The target is 3-dehydroquinate dehydratase from Brucella abortus.

Target sequence: MTKTVFVLNGPNLNLLGKREPGIYGVATLDDIEASCKREAGQLELQIDFRQSNHEGDLVSWIQEAGEKNAYVLINPAAYSHTSVAIHDAIRSARVTVVEVHLSNIHAREAFRHHSHVSAVAKGVICGFGAEGYLLGLRALAAIAKEEEKNGQSIKGA

Starting nanobody (VHH) binder, numbered sequentially along the chain: QLQLVETGGGLVKPGGSLRLSCVVSGFTSILLAEAWVRQAPGKELEWVSDINGGGDYKYYADSVKGRFTISTDNAKNTLYLQMSSLKPEDTAVYYCARLVVDRSEVKQYWGQGTQVTVSS

The two are predicted to dock like this:
Amino acid sequence: MTKTVFVLNGPNLNLLGKREPGIYGVATLDDIEASCKREAGQLELQIDFRQSNHEGDLVSWIQEAGEKNAYVLINPAAYSHTSVAIHDAIRSARVTVVEVHLSNIHAREAFRHHSHVSAVAKGVICGFGAEGYLLGLRALAAIAKEEEKNGQSIKGA
Amino acid sequence: QLQLVETGGGLVKPGGSLRLSCVVSGFTSILLAEAWVRQAPGKELEWVSDINGGGDYKYYADSVKGRFTISTDNAKNTLYLQMSSLKPEDTAVYYCARLVVDRSEVKQYWGQGTQVTVSS
């Protein structure tokens, strides 16, 4: 069985790696997408990788993921602490979500103070830079296998 | 309560070697990955390496491939990072981290960090 994961990216992530290209650990969003596709192949996942600066797009994509019985890996960027709309979309669509941040010291501390997204996510991965996306895919693959064992698995498309 | 404690940091000359250790106590969850992450002065966190829960897949940042080796000793609940051919650019606080899945929830835990300084 192949589970689909929507990899959703919030505002300004399209500029990643372009402000200071010579700094270690600063991957572009295209680099992250390529790495996610390779990892997904090894995990037997299908991914749909998207980015928007618009809150409404993220909301609609979460709804779409729910309709398609897909999982979500989301880097909500600035919306993690401000978007009740994304929170409500995740809850309403009953979609399994893992939240990822590329991270800094503030992201580690925010892990303890729960964002709007973190309140409804299966967990938050922060502090690993771009590798956090791959760890998120691994987490969702593990959750998918656990659901198969419990008889809650998603049959093929 | 799960705790991670890093040791083995210190001052070393360029070209030298160090072995970092991360001892874990209180762990009872399904292990997804164990990782090393570093932070150089004034920089963002940089992922260095991780190893899956089974220990059979090891991953490295391009900046450290061929120089660093991640490993585990499950009998001692210890994660290692063997660092060799050290460069001034490797100077950073090194953190270990664990990612676990517990009742279909993802949790991550961090150590307090250990300083590595590579300097003449």
């Amino acid at each position: 069985m192949t589970k689909t994961v929507f990899v959703l990216n919030g505002p300004n992530l399209n500029l990643l790696g372009k402000r200071e290209p010579g700094i270690y650990g600063v991957a572009t969003l295209d680099d992250i997408e390529a790495s996610c596709k390779r990892e997904a192949g090894q995990l037997e996942l299908q991914i749909d990788f998207r980015q928007s600066n618009h809150e409404g797009d993220l909301v609609s994509w979460i709804q779409e993921a729910g309709e398609k019985n897909a999982y979500v890996l989301i880097n909500p960027a600035a919306y993690s602490h401000t978007s009740v709309a994304i929170h409500d979309a995740i809850r309403s669509a009953r979609v399994t979500v893992v939240e990822v941040h590329l991270s800094n010291i503030h992201a580690r501390e925010a892990f303890r103070h729960h964002s709007h997204v973190s309140a409804v996510a299966k967990g938050v991965i922060c502090g690993f830079g771009a590798e956090g996306y791959l760890l998120g895919l691994r987490a969702l693959a593990a959750i998918a296998k656990e659901e198969e064992k419990n008889g809650q698995s998603i049959k093929g498309a | 309560q799960l705790q991670l404690v890093e040791t083995g940091g210190g001052l070393v000359k360029p070209g030298g070697s160090l072995r970092l250790s991360c001892v874990v106590s209180g762990f009872t969850s399904i292990l997804l990955a164990e990782a090393w992450v570093r932070q150089a002065p004034g920089k963002e966190l940089e992922w260095v390496s991780d190893i899956n829960g089974g220990g059979d897949y090891k991953y490295y940042a391009d900046s450290v491939k061929g120089r660093f080796t991640i490993s585990t000793d499950n009998a001692k609940n210890t994660l290692y990072l063997q660092m060799s051919s050290l460069k001034p650019e490797d100077t950073a606080v090194y953190y270990c981290a664990r990612l676990v899945v517990d009742r279909s929830e993802v949790k991550q835990y961090w150590g307090q960090g250990t300083q590595v300084t590579v300097s003449s």

All structures and binding effects are computational predictions, and none comes from experimental measurement.

## Design 1: L99->V

With L99->V in CDR3, the binder is predicted to grip the target about as well as the starting design does. Leucine rests against target I125 and L135, whereas the shorter valine touches I125 and F128. Binder A33 picks up target L135, but losses elsewhere include the salt bridge from binder D50 to target R138. These shifts may offset each other, and the edit is not kept.

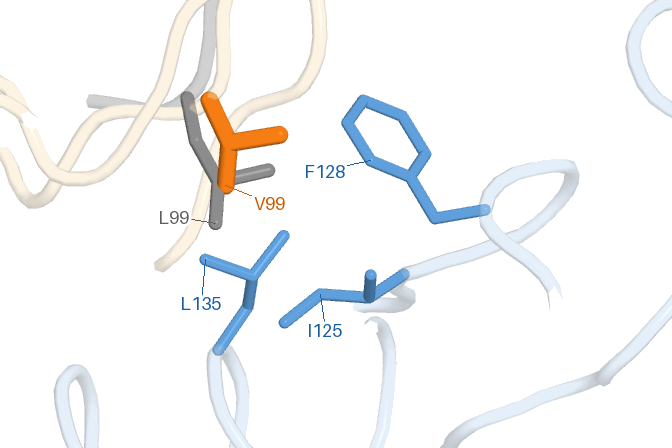
L99->V beside target I125, F128 and L135, with the old side chain gray, the new one orange and target residues blue. Each close-up shows one of several predicted models, with close polar atoms joined by dashes; the discussion ignores those that don't recur across predictions.

## Design 2: S104->G/Q108->E

S104->G/Q108->E, when placed in CDR3 of the starting design, leaves predicted binding where it was. Glycine hydrogen-bonds to target E146 through its backbone, replacing the serine bond. Glutamate keeps glutamine's hydrogen bond to the backbone of target C126, trades contact with F128 for I125, and adds a salt bridge to target R112. Despite the new charge pair, there is no net benefit, and neither edit is retained.

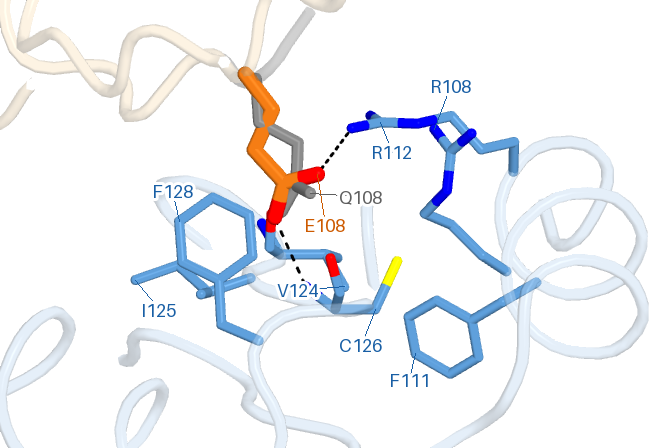
Q108->E among target residues including R112, I125, C126 and F128.

## Design 3: L31->G

The L31->G variant is predicted to bind better and becomes the best design so far. Neither residue at this CDR1 position makes a stable contact with the target. The gains appear in CDR3, where binder L99 meets target F128 and binder V101 meets target A142. Glycine may let the loops settle differently, though the contacts offer no direct explanation.

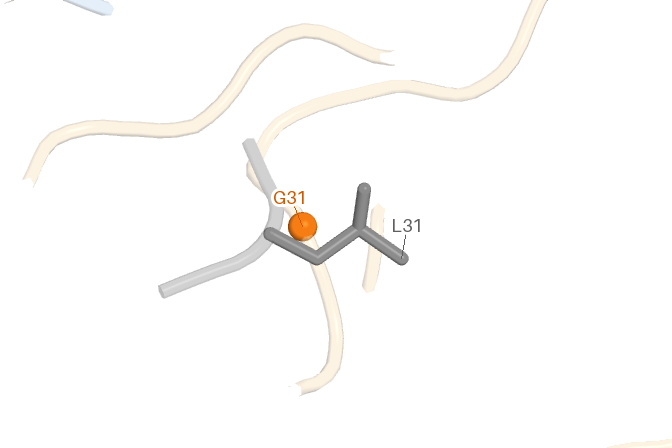
L31->G, with no target residue near enough to be drawn.

## Design 4: A35->F

A35->F, compared with the best design so far, is predicted to reduce affinity sharply. The small CDR1 alanine sits against target F128, and with phenylalanine the binder cannot be placed reliably on the target. The likely reason is that a space suited to a methyl group cannot hold an aromatic ring. Alanine stays.

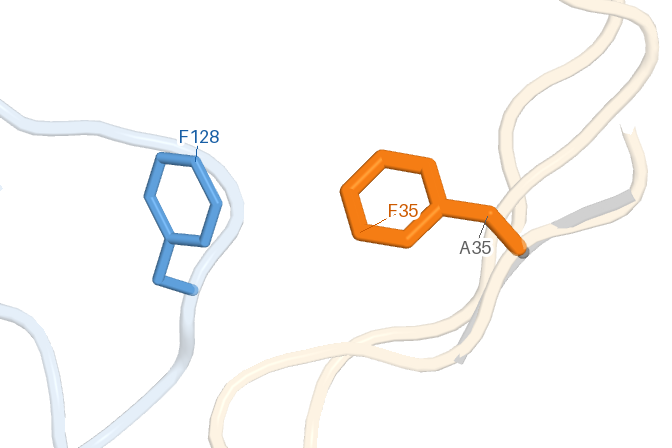
A35->F near target F128, with the old binder laid onto the new pose.

## Design 5: R103->G/S104->G

The R103->G/S104->G change seems to do nothing to predicted binding. In CDR3, R103 only grazes target E146, and its replacement has no lasting contact. Binder S104 touches target I143 and hydrogen-bonds to E146, while G104 only brushes them. New contacts from the binder framework to target S103 and I105 may compensate. The pair is set aside.

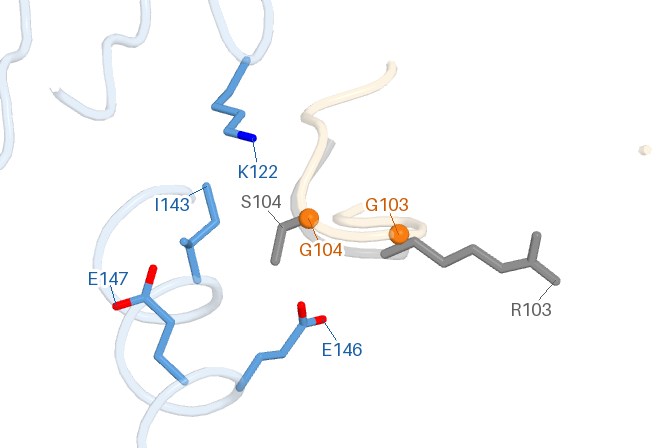
R103->G/S104->G near target K122, I143, E146 and E147.

## Design 6: L32->I/I51->Q

With L32->I/I51->Q, the binder is predicted to grip the target better, and both edits are carried forward. In CDR1, isoleucine lies against target R138 and A139, as leucine did. In CDR2, position 51 goes from no stable contact to a glancing one with target R138. The clearest gain is at binder Y59, which now hydrogen-bonds to target E39 and Q42. This suggests a small adjustment in how the binder sits, but this comparison cannot assign it to either edit.

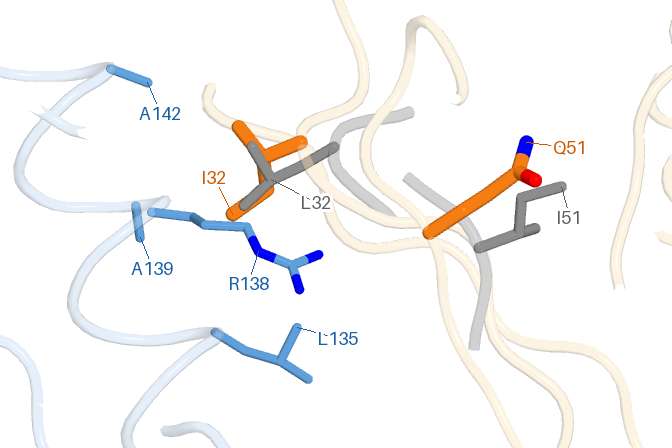
L32->I/I51->Q with target L135, R138, A139 and A142.

## Design 7: V106->M

V106->M, when placed in the best design so far, shifts predicted binding slightly for the worse. Both CDR3 residues make a backbone-to-backbone hydrogen bond with target K122 and touch I125 and A139. Methionine also reaches target G123 and V124 but no longer packs against K122, and binder S104 loses target I143. The longer, flexible side chain may cost more to hold in place than its contacts return. Valine stays.

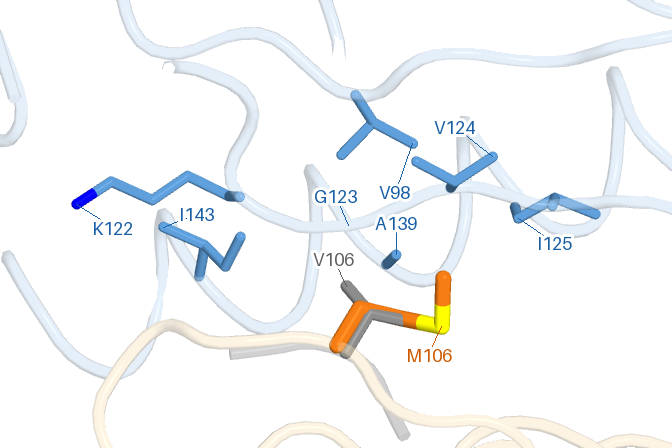
V106->M among target residues including K122, G123, V124, I125 and A139.

## Design 8: E105->Y

The E105->Y variant shows no gain and no loss in predicted binding. Glutamate at this CDR3 position only skims target K122, whereas the tyrosine ring lies against it. Contact with a flexible lysine may be worth little, and the edit is not adopted.

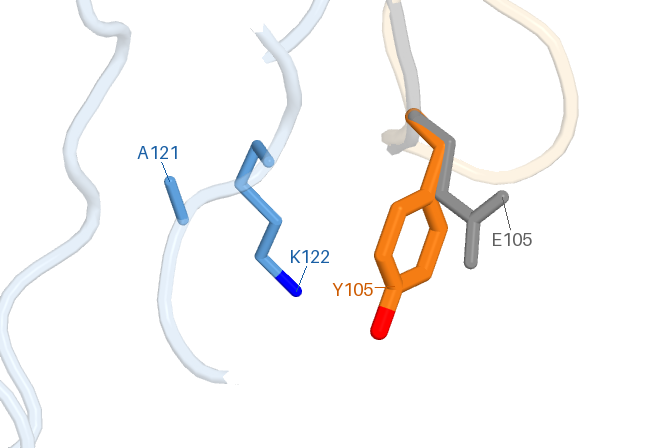
E105->Y beside target A121 and K122.

## Design 9: Q108->W

Q108->W, compared with the best design so far, is predicted to reduce affinity greatly. The CDR3 glutamine hydrogen-bonds to the backbone of target C126, and the tryptophan variant yields no trustworthy bound arrangement. Glutamate kept that bond and was tolerated in design 2, so the site probably needs a slim polar side chain. The edit is rejected.

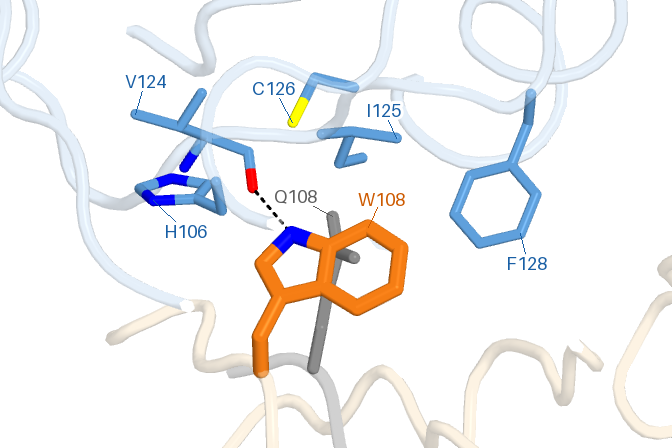
Q108->W with target H106, V124, I125, C126 and F128.

## Design 10: I32->L/R103->S

The I32->L/R103->S change seems to hurt predicted binding and is dropped. Local contacts hardly differ: binder position 32 still meets target R138 and A139, and position 103 still grazes target E146. Farther away, binder Y59 loses its hydrogen bonds to target E39 and Q42, and binder S104 leaves target I143, although the framework gains contacts. The Y59 bonds arrived in the design that introduced I32, which points toward position 32 without isolating it.

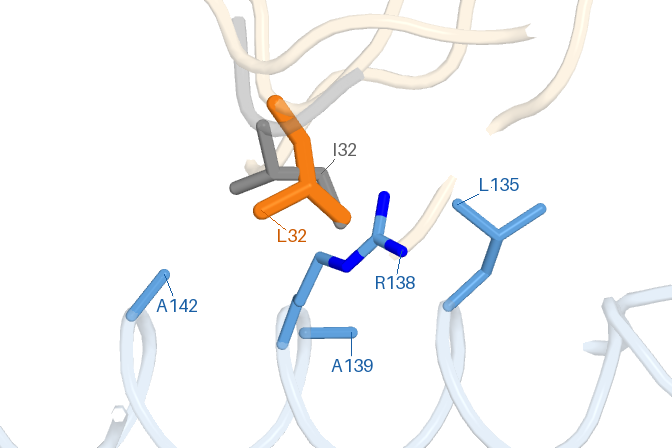
I32->L against target L135, R138, A139 and A142.

## Design 11: E105->W

With E105->W, the binder is expected to hold the target about as well as the best design so far. Like tyrosine, tryptophan turns a marginal contact with target K122 into packing. Elsewhere, binder N52 replaces Y59 against target R138, and binder L99 loses target F128. A second aromatic residue thus brings no advantage here, and glutamate remains.

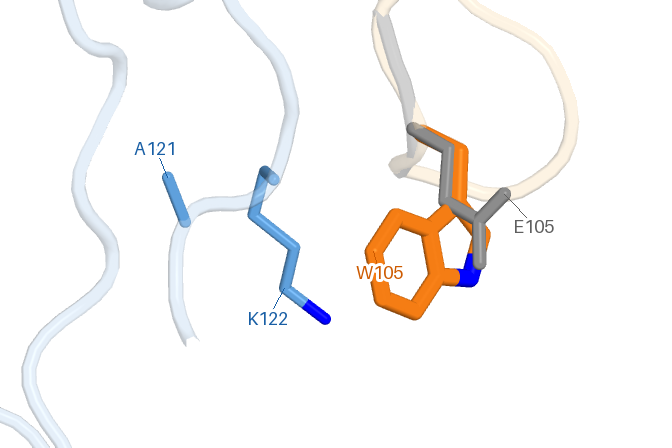
E105->W beside target A121 and K122.

## Design 12: Y57->D

Y57->D, when placed in the best design so far, shifts predicted binding unfavorably. The CDR2 tyrosine lightly touches target Q42, while aspartate makes no stable contact. Nearby, binder Y59 again loses its hydrogen bonds to target E39 and Q42. The ring may help position Y59, or a negative charge may be unwelcome near target E39. Tyrosine is retained.

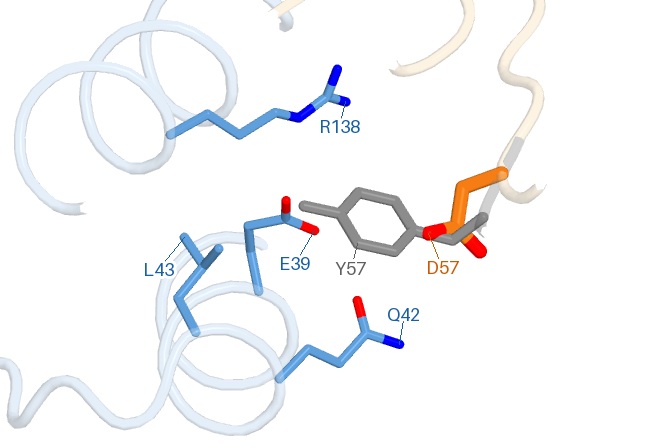
Y57->D with target E39, Q42, L43 and R138.

## Design 13: L99->V

The L99->V variant is predicted to bind better this time and becomes the best design so far. Leucine spans target I125, F128 and L135, whereas valine keeps only F128, and binder A33 takes up target L135. The same edit was neutral in design 1, where it cost the binder its D50 salt bridge and its V37 and L45 packing. No such losses accompany it here, so the edits accepted since then may allow the smaller side chain to fit more cleanly.

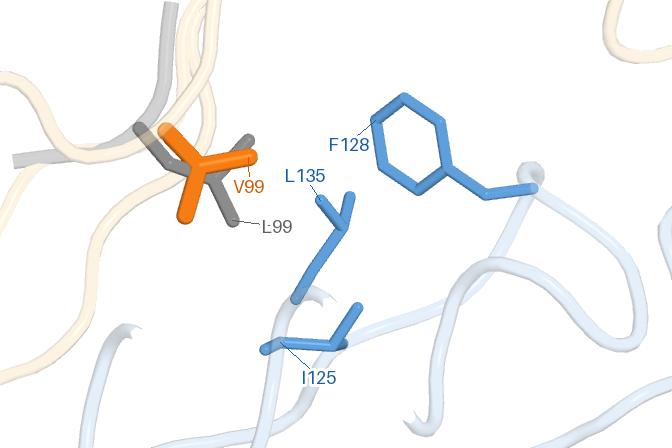
L99->V beside target I125, F128 and L135.

## Design 14: I32->L/A33->G

I32->L/A33->G, compared with the best design so far, is predicted to weaken affinity severely. Both CDR1 positions stop packing against target L135, although leucine keeps the backbone hydrogen bond to target R138. The binder also loses V37 contact with target F128, the D50 salt bridge to target R138 and the Y59 bond to target Q42. Uncovering the hydrophobic L135 may loosen the wider interface, but the two edits cannot be separated here. Both are discarded.

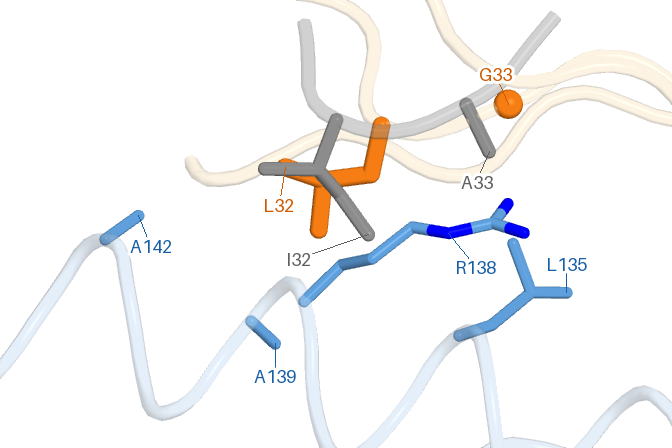
I32->L/A33->G with target L135, R138, A139 and A142.

## Design 15: E105->D

The E105->D change seems to make no difference to computed binding. Aspartate keeps the negative charge on a shorter side chain and, like glutamate, scarcely reaches target K122. Together with the aromatic variants, this suggests that binder position 105 contributes little. The edit is not carried forward.

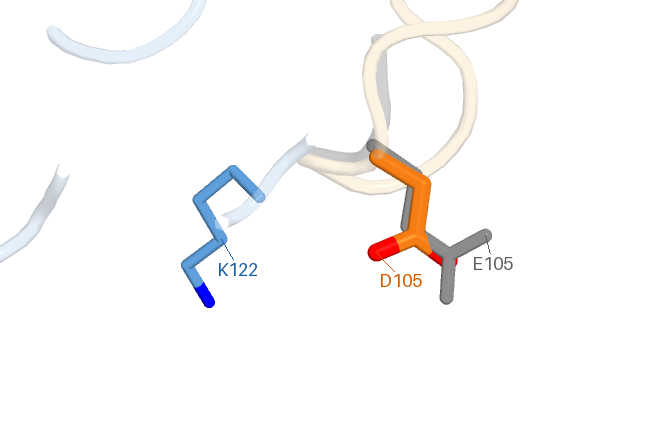
E105->D next to target K122.

## Design 16: S104->G

With S104->G alone, the binder's predicted grip is about the same as that of the best design so far. Glycine gives up serine's side-chain hydrogen bond to target E146 and its contact with target I143, but keeps the backbone bond to E146. The serine side chain appears dispensable, in agreement with designs 2 and 5. With nothing gained, serine stays.

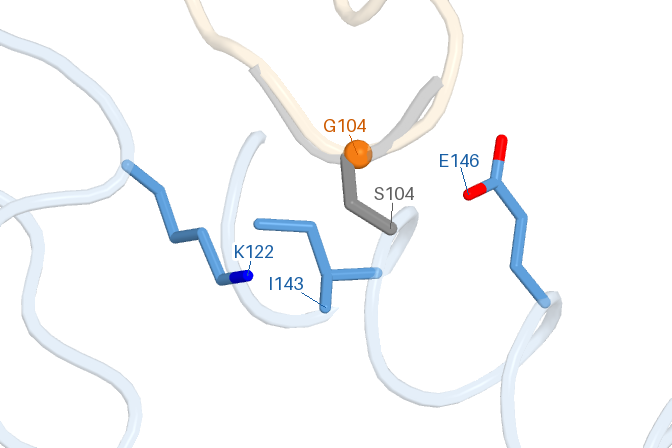
S104->G near target K122, I143 and E146.

## Design 17: V106->I

V106->I, when placed in the best design so far, leaves modelled binding essentially unchanged. Isoleucine preserves valine's backbone bond to target K122 and its packing against K122, I125 and A139, and adds target V98 and G123. The site seems to accept a slightly larger branched residue more readily than methionine, but extra contacts improve neither variant. Valine is kept.

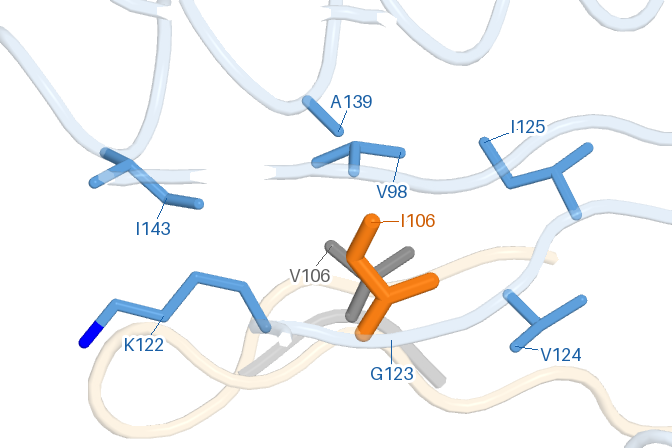
V106->I among target residues including V98, K122, G123, I125 and A139.

## Design 18: Y57->H

The Y57->H variant brings neither gain nor loss in predicted binding and is not adopted. Tyrosine by now rests against target Q42, which histidine only brushes. Binder Y59 trades packing against target L134 for E39 and, unlike in the aspartate variant, loses no hydrogen bonds. A largely neutral ring at position 57 may be enough to support this region.

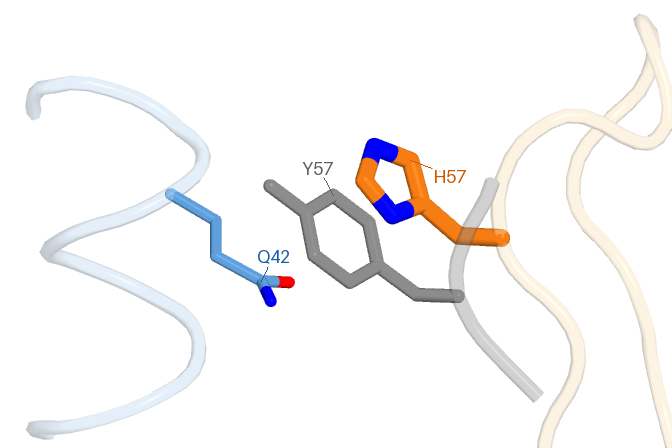
Y57->H next to target Q42.

## Design 19: I32->L

I32->L alone, compared with the best design so far, is predicted to reduce affinity by a large margin, so isoleucine stays. Leucine still meets target R138 and A139 but loses L135 and the backbone hydrogen bond to R138. Binder V37, Y57 and Y59 also lose contacts with target F128, Q42 and E39, respectively. Because the two residues are isomers, shape is the likely cause: branching next to the backbone may seat CDR1 better against the target helix. This reversal could also account for much of the decline in designs 10 and 14.

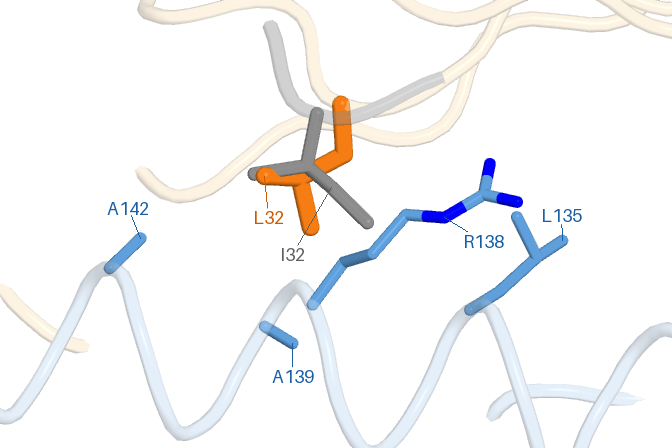
I32->L against target L135, R138, A139 and A142.

## Final design and interface preferences

The overall best is design 13, which carries L31->G/L32->I/I51->Q/L99->V. It is predicted to bind far better than the starting design, and its interface is modelled with confidence.

Final binder sequence: QLQLVETGGGLVKPGGSLRLSCVVSGFTSIGIAEAWVRQAPGKELEWVSDQNGGGDYKYYADSVKGRFTISTDNAKNTLYLQMSSLKPEDTAVYYCARVVVDRSEVKQYWGQGTQVTVSS

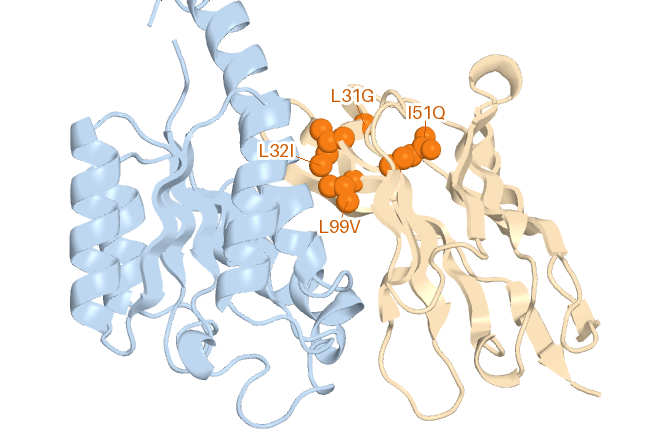
The whole final complex, with the target pale blue, the binder pale orange and the side chains that differ from the start as orange spheres.

The predictions favor a binder that surrounds target F128 with a close-fitting hydrophobic surface, supplied here by A35, V37, W47, A97, V99 and W110. Along the target helix bearing L135, R138 and A139, they favor isoleucine at binder position 32, accompanied by A33 packing and the D50 salt bridge. Glycine at binder position 31 helps without a stable contact of its own, and valine at 99 helps only in the later background. The separate contribution of binder Q51 is unknown.

Polar contacts frame this core. Binder Y59 hydrogen-bonds to target E39 and Q42, with tyrosine or histidine acceptable at binder position 57. A slim polar residue at binder position 108 reaches the backbone of target C126, and valine or isoleucine at 106 pairs with the backbone of target K122. Binder positions 103 to 105 accept several substitutions without predicted benefit.

The predictions disfavor bulky aromatic residues at binder positions 35 and 108, leucine at 32, aspartate at 57 and, mildly, methionine at 106. Overall, they favor side chains shaped to preserve the fit around target F128 and L135 over larger ones that simply add contacts.